# Refining a Minibinder Against a DUF433 Protein

The target is a DUF433 domain-containing protein from Planctomycetota, possibly a single domain of it. Its binding site spans helices and loops, mixing aromatic side chains with charged ones. The binder is a helical protein of 88 residues.

Target sequence: MGSPTHRVDHPYVSRRPGMAGGSPVIAGTKFPVRSLVQYVLKQGMSPEEVVREFAQLSLPAVYDALSYYYDHQAELEAEMEDNTEARWREET

Starting binder: MDILIEIFLEAFKTVKSKKELEEIKRRVKEEIQRLKKEGYSKEEIRKKLLFAMLRAMKSVLENSDEEPDRLDIVILAAMDELFEEIDR

Every structure and binding change here is computed, reflecting how a model judges each variant's interface, and none is measured. Each design makes substitutions in the parent sequence, the best binder so far, and is compared with it. They come in groups, so any one residue's role is an inference.

## 1. Leu54 to Met, Lys58 to His, Met79 to Gly

The model suggests that these substitutions leave affinity far lower than before. In binder helix 3, Leu54 rests against the target's Phe31, Tyr39, Met45, Val50 and Glu53. Methionine reaches the target's Phe54 but loses Val50, Glu53 and a backbone hydrogen bond to Tyr39, perhaps fitting less snugly than branched leucine. His58 adds a hydrogen bond to target Gln56, while Gly79 gives up target Gln43.

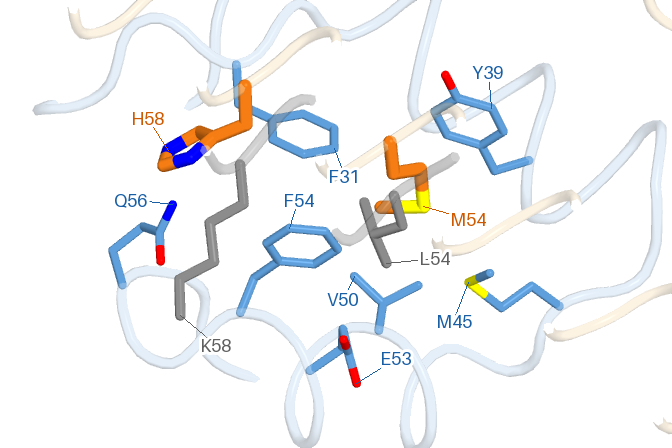
Leu54 to Met and Lys58 to His near target Phe31, Tyr39, Met45 and Phe54, with old side chains gray, new ones orange and target residues blue. Here and below, any dashes link polar atoms that lie close in one sampled model; the text counts only contacts that most of the models share.

## 2. Arg55 to Lys, Leu61 to Lys

This design is a large predicted regression from the parent sequence. Both positions lie in helix 3, where Arg55 pairs with target Glu53 and Leu61 covers target Lys30, Phe31 and Phe54. The variant cannot be placed reliably, so its contacts are unknown. A positive charge beside a lysine and aromatic rings is a plausible cause.

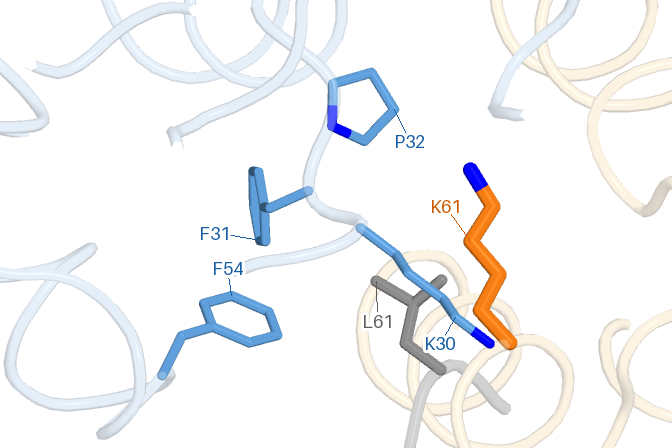
Leu61 to Lys beside target Lys30, Phe31 and Phe54.

## 3. Arg46 to Val, Glu67 to Val, Ala78 to Ile

Prediction places this design about level with the parent sequence, which is retained. Val46 drops a hydrogen bond to the backbone of target Gln43, while the loop residue Val67 gains contact with target Ala20, Lys30 and Pro32. These effects may cancel, or both may be minor. Position 78 has no lasting contact either way.

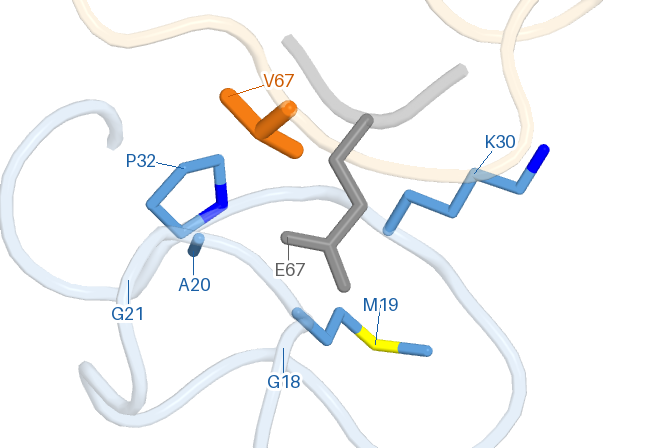
Glu67 to Val near target Ala20, Lys30 and Pro32.

## 4. Lys16 to Leu, Ser17 to Ile, Glu67 to Ile, Asp72 to Thr

These substitutions yield a binder expected to grip the target less firmly. The new hydrophobic loop residues find little to bury against: Leu16 and Ile17 only graze target Trp88, and Ile67 finds no partner. In helix 4, Thr72 loses aspartate's hydrogen bond to target Ser35, and binder Leu50 also slips off target Met45.

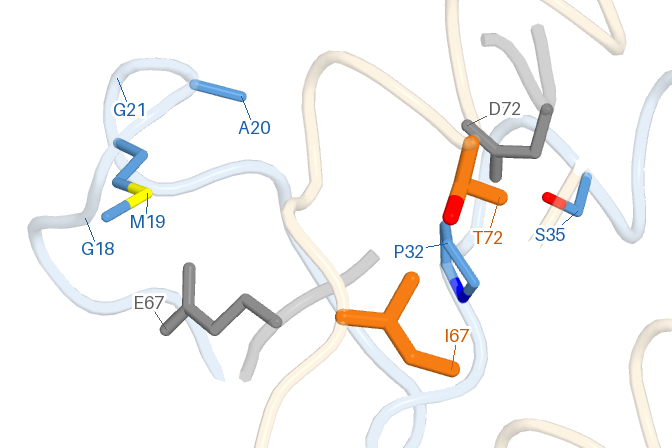
Asp72 to Thr and Glu67 to Ile, with target Ser35, Ala20 and Pro32.

## 5. Lys16 to Ser, Glu22 to Arg

The computed outcome is positive for binding. In helix 2, Glu22 sits near target Glu85, like charge against like. Arginine removes that repulsion and forms a salt bridge with target Glu90, while binder Lys18 gains contact with target Ala86 and Glu90. Position 16 stays peripheral, so the charge reversal is the likelier cause. This design becomes the parent sequence.

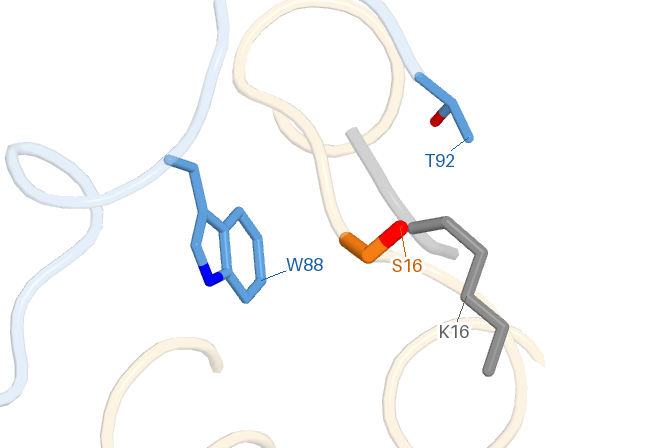
Lys16 to Ser near target Trp88 and Thr92.

## 6. Phe51 to Lys, Asp72 to Trp

The model suggests that this pair leaves affinity about where it was, and neither is kept. Lys51 retains target Glu53 but loses Met45 and Glu49. Trp72 trades a salt bridge with target Arg34 for broad packing on Arg34, Ser35, Gln38, Met80 and Asn83, with hydrogen bonds to the target backbone. The large ring may make up for the losses.

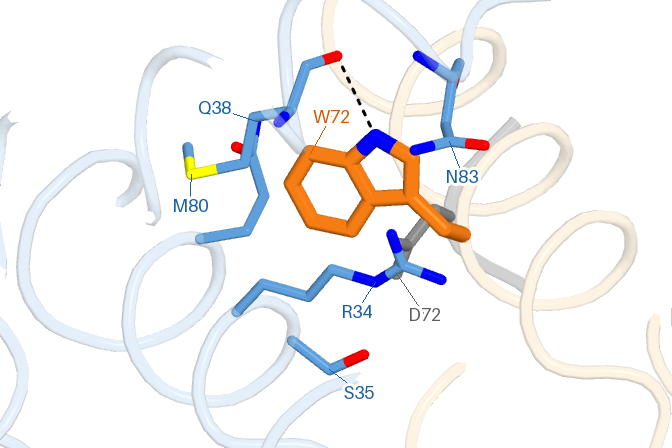
Asp72 to Trp among target Arg34, Ser35, Gln38, Met80 and Asn83.

## 7. Ser16 to Arg, Arg22 to Glu, Pro68 to Val, Asp69 to Pro

This design is a predicted step back. Glu22 forfeits the salt bridge to target Glu90 and again faces Glu85, and binder Lys18 loses its recent gains. Pro69 leaves target Asn83, while Arg16 and Val68 merely brush the surface. The result fits a preference for positive charge at position 22.

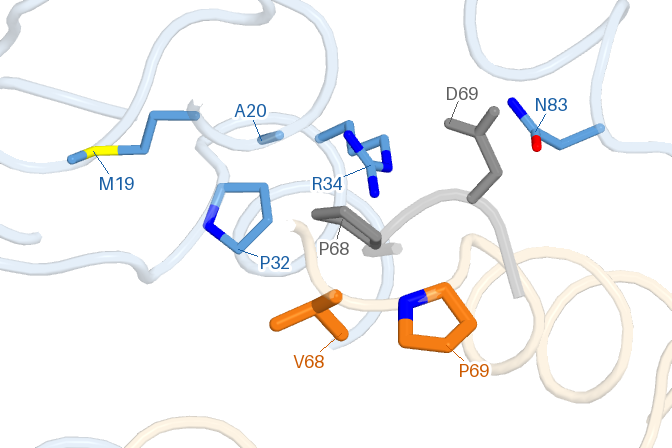
Pro68 to Val and Asp69 to Pro near target Arg34 and Asn83.

## 8. Arg22 to Met, Glu67 to Asp

Predicted binding falls below that of the parent sequence. Asp67 gains a hydrogen bond to the backbone of target Ala20, but Met22 has no partner in place of target Glu90. Since methionine is neutral, arginine probably offers attraction as well as relief from repulsion.

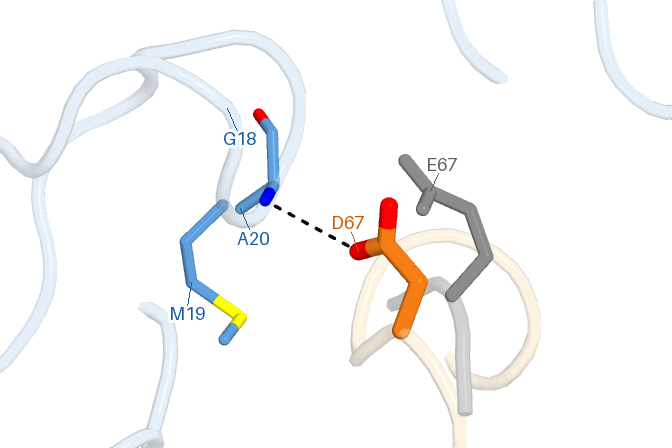
Glu67 to Asp beside target Gly18, Met19 and Ala20.

## 9. Glu20 to Asp, Lys25 to Pro, Lys58 to Tyr

The resulting binder is expected to hold the target less firmly. Tyr58 extends lysine's contact with target Phe54 to Lys30, Phe31 and Gln56, while Asp20 sits clear of the target. Pro25 loses the salt bridge to target Glu85 and, lacking a backbone NH, may distort helix 2. The binder shifts, and its Val15 and Lys18 leave target Trp88.

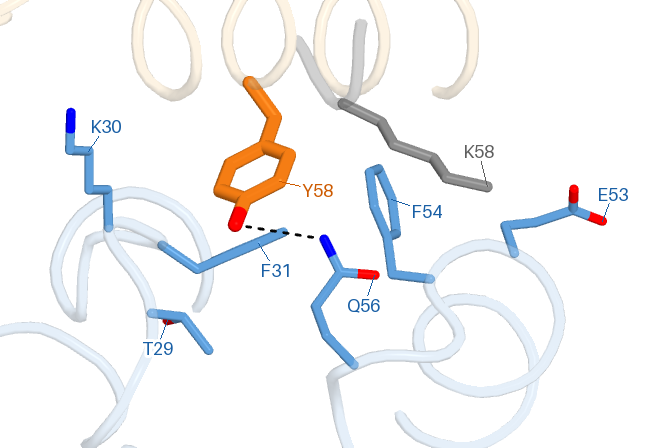
Lys58 to Tyr near target Lys30, Phe31, Phe54 and Gln56.

## 10. Met57 to Val, Lys58 to Gly

The computed effect on binding is strongly negative. Met57 spans target Phe31, Ser35 and Tyr39, whereas the shorter valine reaches only Phe31. Gly58 has no side chain to lay on target Phe54. Both residues also form helices less readily, which may loosen helix 3.

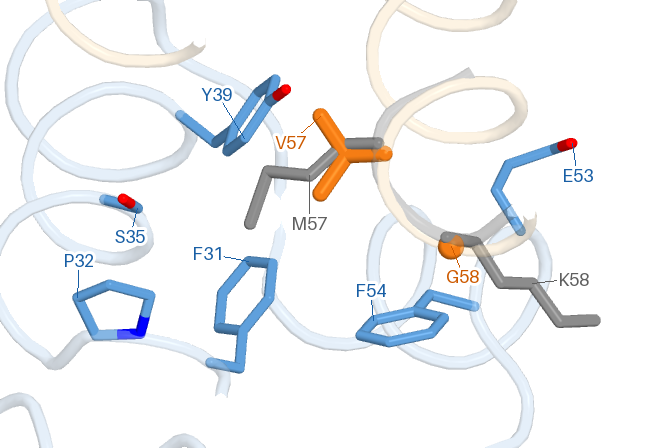
Met57 to Val and Lys58 to Gly facing target Phe31, Ser35, Tyr39 and Phe54.

## 11. Leu21 to Phe, Arg46 to Lys, Met57 to Gln

The model suggests that these substitutions raise affinity. Gln57 keeps methionine's reach and its contact with target Phe31, and its amide forms hydrogen bonds with the hydroxyl-bearing Ser35 and Tyr39. Phe21 presents a larger surface to target Glu85 and Trp88, which leucine also touches. Position 46 is now out of contact with either residue. All three pass into the parent sequence, though the credit cannot be divided.

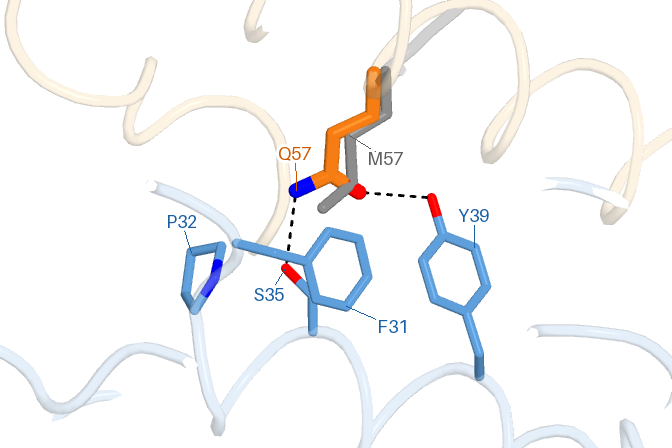
Met57 to Gln beside target Phe31, Ser35 and Tyr39.

## 12. Phe21 to Val, Lys58 to His, Ile73 to Asn, Leu76 to Phe

This design is a predicted regression. The smaller Val21 keeps target Trp88 but loses Glu85. Asn73 exchanges packing on target Arg34 and Asn83 for hydrogen bonds to the backbone of Glu79 and Asp82. His58 still meets target Phe54, and Phe76 adds target Ser35. The lost packing may outweigh these additions.

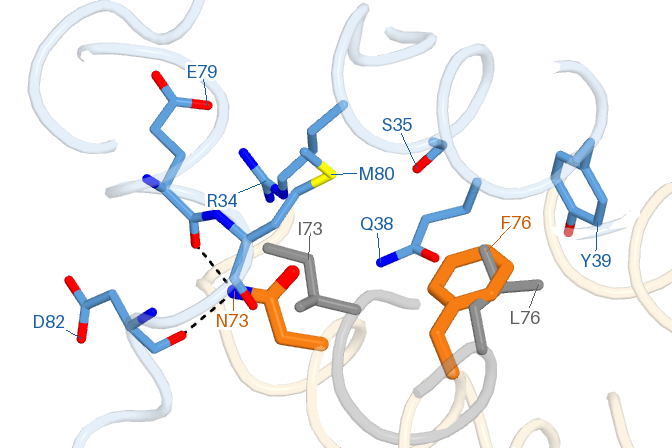
Ile73 to Asn and Leu76 to Phe near target Arg34, Gln38, Tyr39 and Met80.

## 13. Ser16 to Lys, Glu67 to Asp, Arg70 to Lys, Leu71 to Ile

Prediction puts this design above the parent sequence, which it replaces. Arg70 lies near the like-charged target Arg87, whereas Lys70 pairs with target Glu79, though close to Arg34. Asp67 forms a salt bridge with that Arg34 and a backbone hydrogen bond with target Gly21. Ile71 stays on target Trp88, and Lys16 gives up a hydrogen bond to target Thr92. Asp67 also appears in the unfavorable design 8, so any benefit may depend on its neighbors.

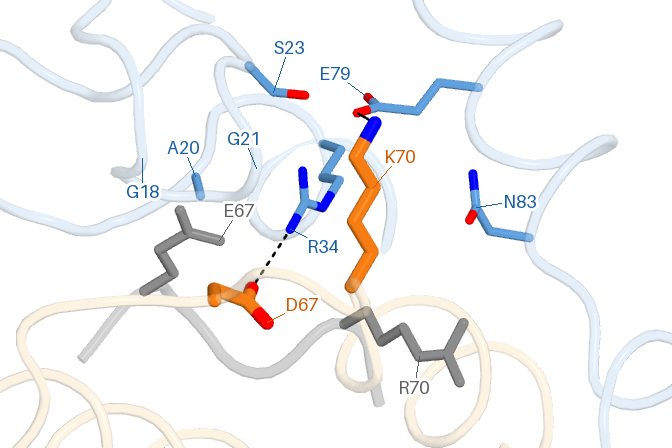
Arg70 to Lys and Glu67 to Asp near target Gly21, Arg34 and Glu79.

## 14. Ser17 to Arg, Leu50 to Met, Leu76 to Tyr

These substitutions yield a far weaker predicted grip. Arg17 leaves target Glu91 and approaches the like-charged Arg89, while binder Lys19 loses its salt bridge to Glu91. Met50 loses target Met45. Tyr76 forms a hydrogen bond with target Ser35 but no longer rests on Tyr39. Repulsion and poorer packing may both contribute.

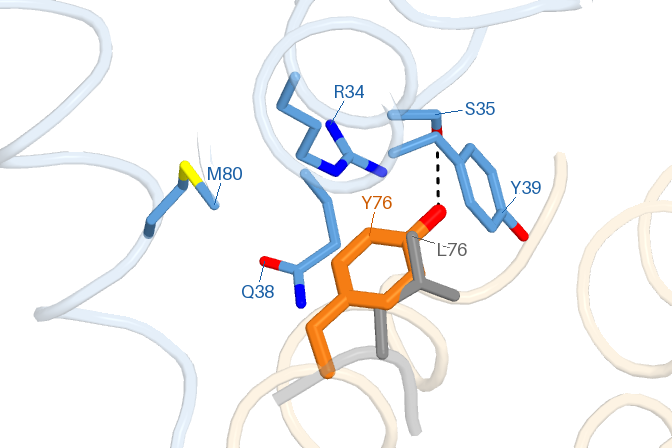
Leu76 to Tyr beside target Ser35, Gln38 and Tyr39.

## 15. Lys18 to Val, Asp72 to Glu, Ile73 to Phe, Asp80 to Leu

The computed outcome is negative for binding. Lys18 stretches along target Glu85, Ala86, Trp88 and Glu90, with a backbone hydrogen bond to Arg89. Valine touches only Trp88 and Arg89. Glu72 keeps the salt bridge to target Arg34 but loses Ser35, and Leu80 loses a hydrogen bond to target Gln43. The binder shifts, with Phe73 moving toward target Trp88.

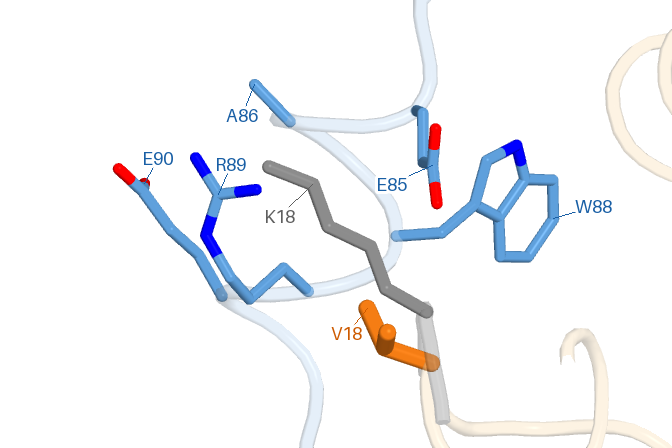
Lys18 to Val along target Glu85, Trp88, Arg89 and Glu90.

## 16. Lys18 to Glu, Arg22 to Glu, Leu54 to Met, Lys70 to Glu

The model suggests that affinity drops far below the parent sequence's. The new glutamates replace positive residues facing acidic parts of the target. Salt bridges to target Glu90 and Glu79 disappear, and Glu18 retains only target Trp88. Met54 loses target Phe31 and, again, the backbone hydrogen bond to Tyr39. Charge mismatch probably explains much of the decline.

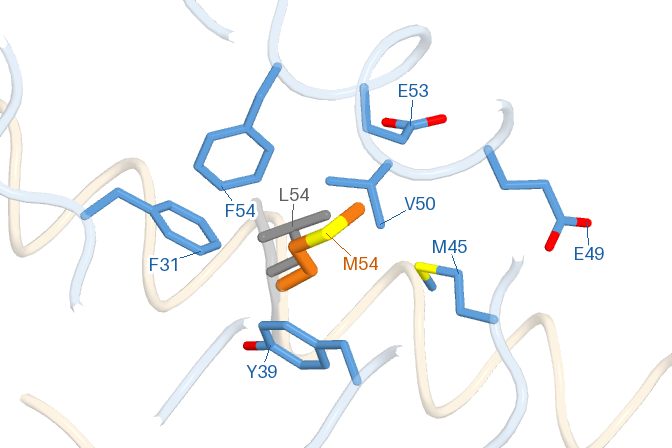
Leu54 to Met among target Phe31, Tyr39, Met45, Val50 and Phe54.

## 17. Lys19 to Glu, Glu20 to Tyr, Phe21 to Lys, Leu76 to Lys

This design is a large predicted setback. Glu19 loses its links to target Glu90 and Glu91, and Tyr20 finds no partner. Lys21 takes over the Glu91 salt bridge but abandons target Glu85 and Trp88. Lys76 moves from target Ser35 and Tyr39 toward Met80 and Thr84. The binder shifts, plausibly because hydrophobic anchors have become charged.

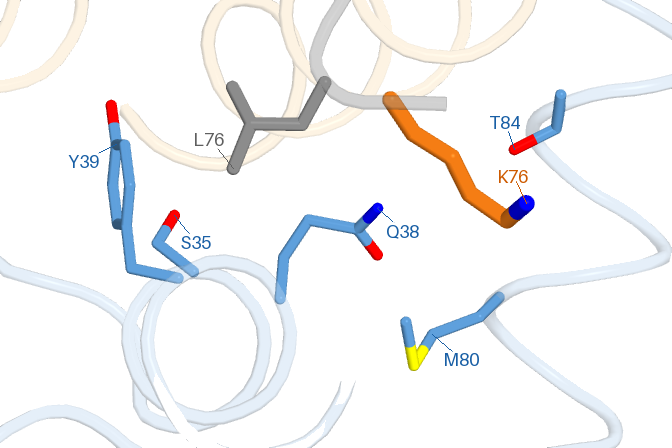
Leu76 to Lys near target Gln38, Tyr39, Met80 and Thr84.

## What this target wants

Design 13 is the best overall, with a confidently modelled interface and far better predicted binding than the start. It carries Phe21, Arg22, Lys46, Gln57, Asp67, Lys70 and Ile71, with position 16 back at lysine.

Final binder: MDILIEIFLEAFKTVKSKKEFREIKRRVKEEIQRLKKEGYSKEEIKKKLLFAMLRAQKSVLENSDEDPDKIDIVILAAMDELFEEIDR

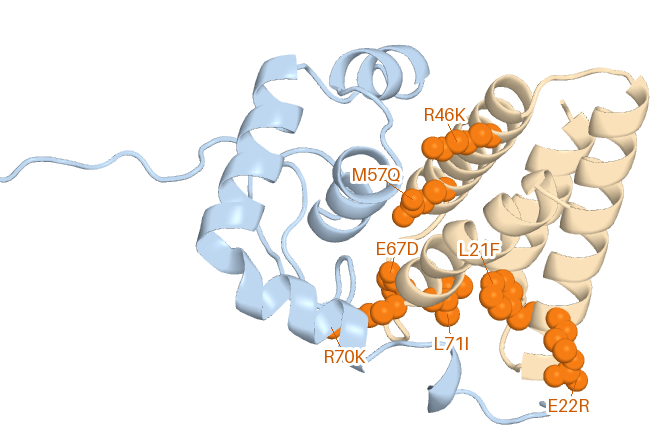
The final complex, with the target pale blue, the binder pale orange and side chains that differ from the start as orange spheres.

The predictions favor a hydrophobic core of binder Leu50, Leu54, Leu61 and Leu76 over the target surface around Phe31, Tyr39 and Met45. Beside it, position 57 suits a long polar side chain that reaches target Ser35 and Tyr39. Binder Phe21 and Ile71 cover target Trp88.

They also favor complementary charge. Binder Lys18, Lys19, Arg22 and Lys25 line the target's acidic stretch from Glu85 to Glu91, and binder Lys70 meets target Glu79. Aspartates at binder positions 67 and 72 pair with target Arg34, although tryptophan appears tolerated at 72.

The predictions disfavor acidic residues facing that acidic stretch, lysine in place of hydrophobic anchors, and proline or glycine at helical contact positions. Designs that replace Leu54, Lys58 or Leu76 all fare worse, although always with other substitutions present.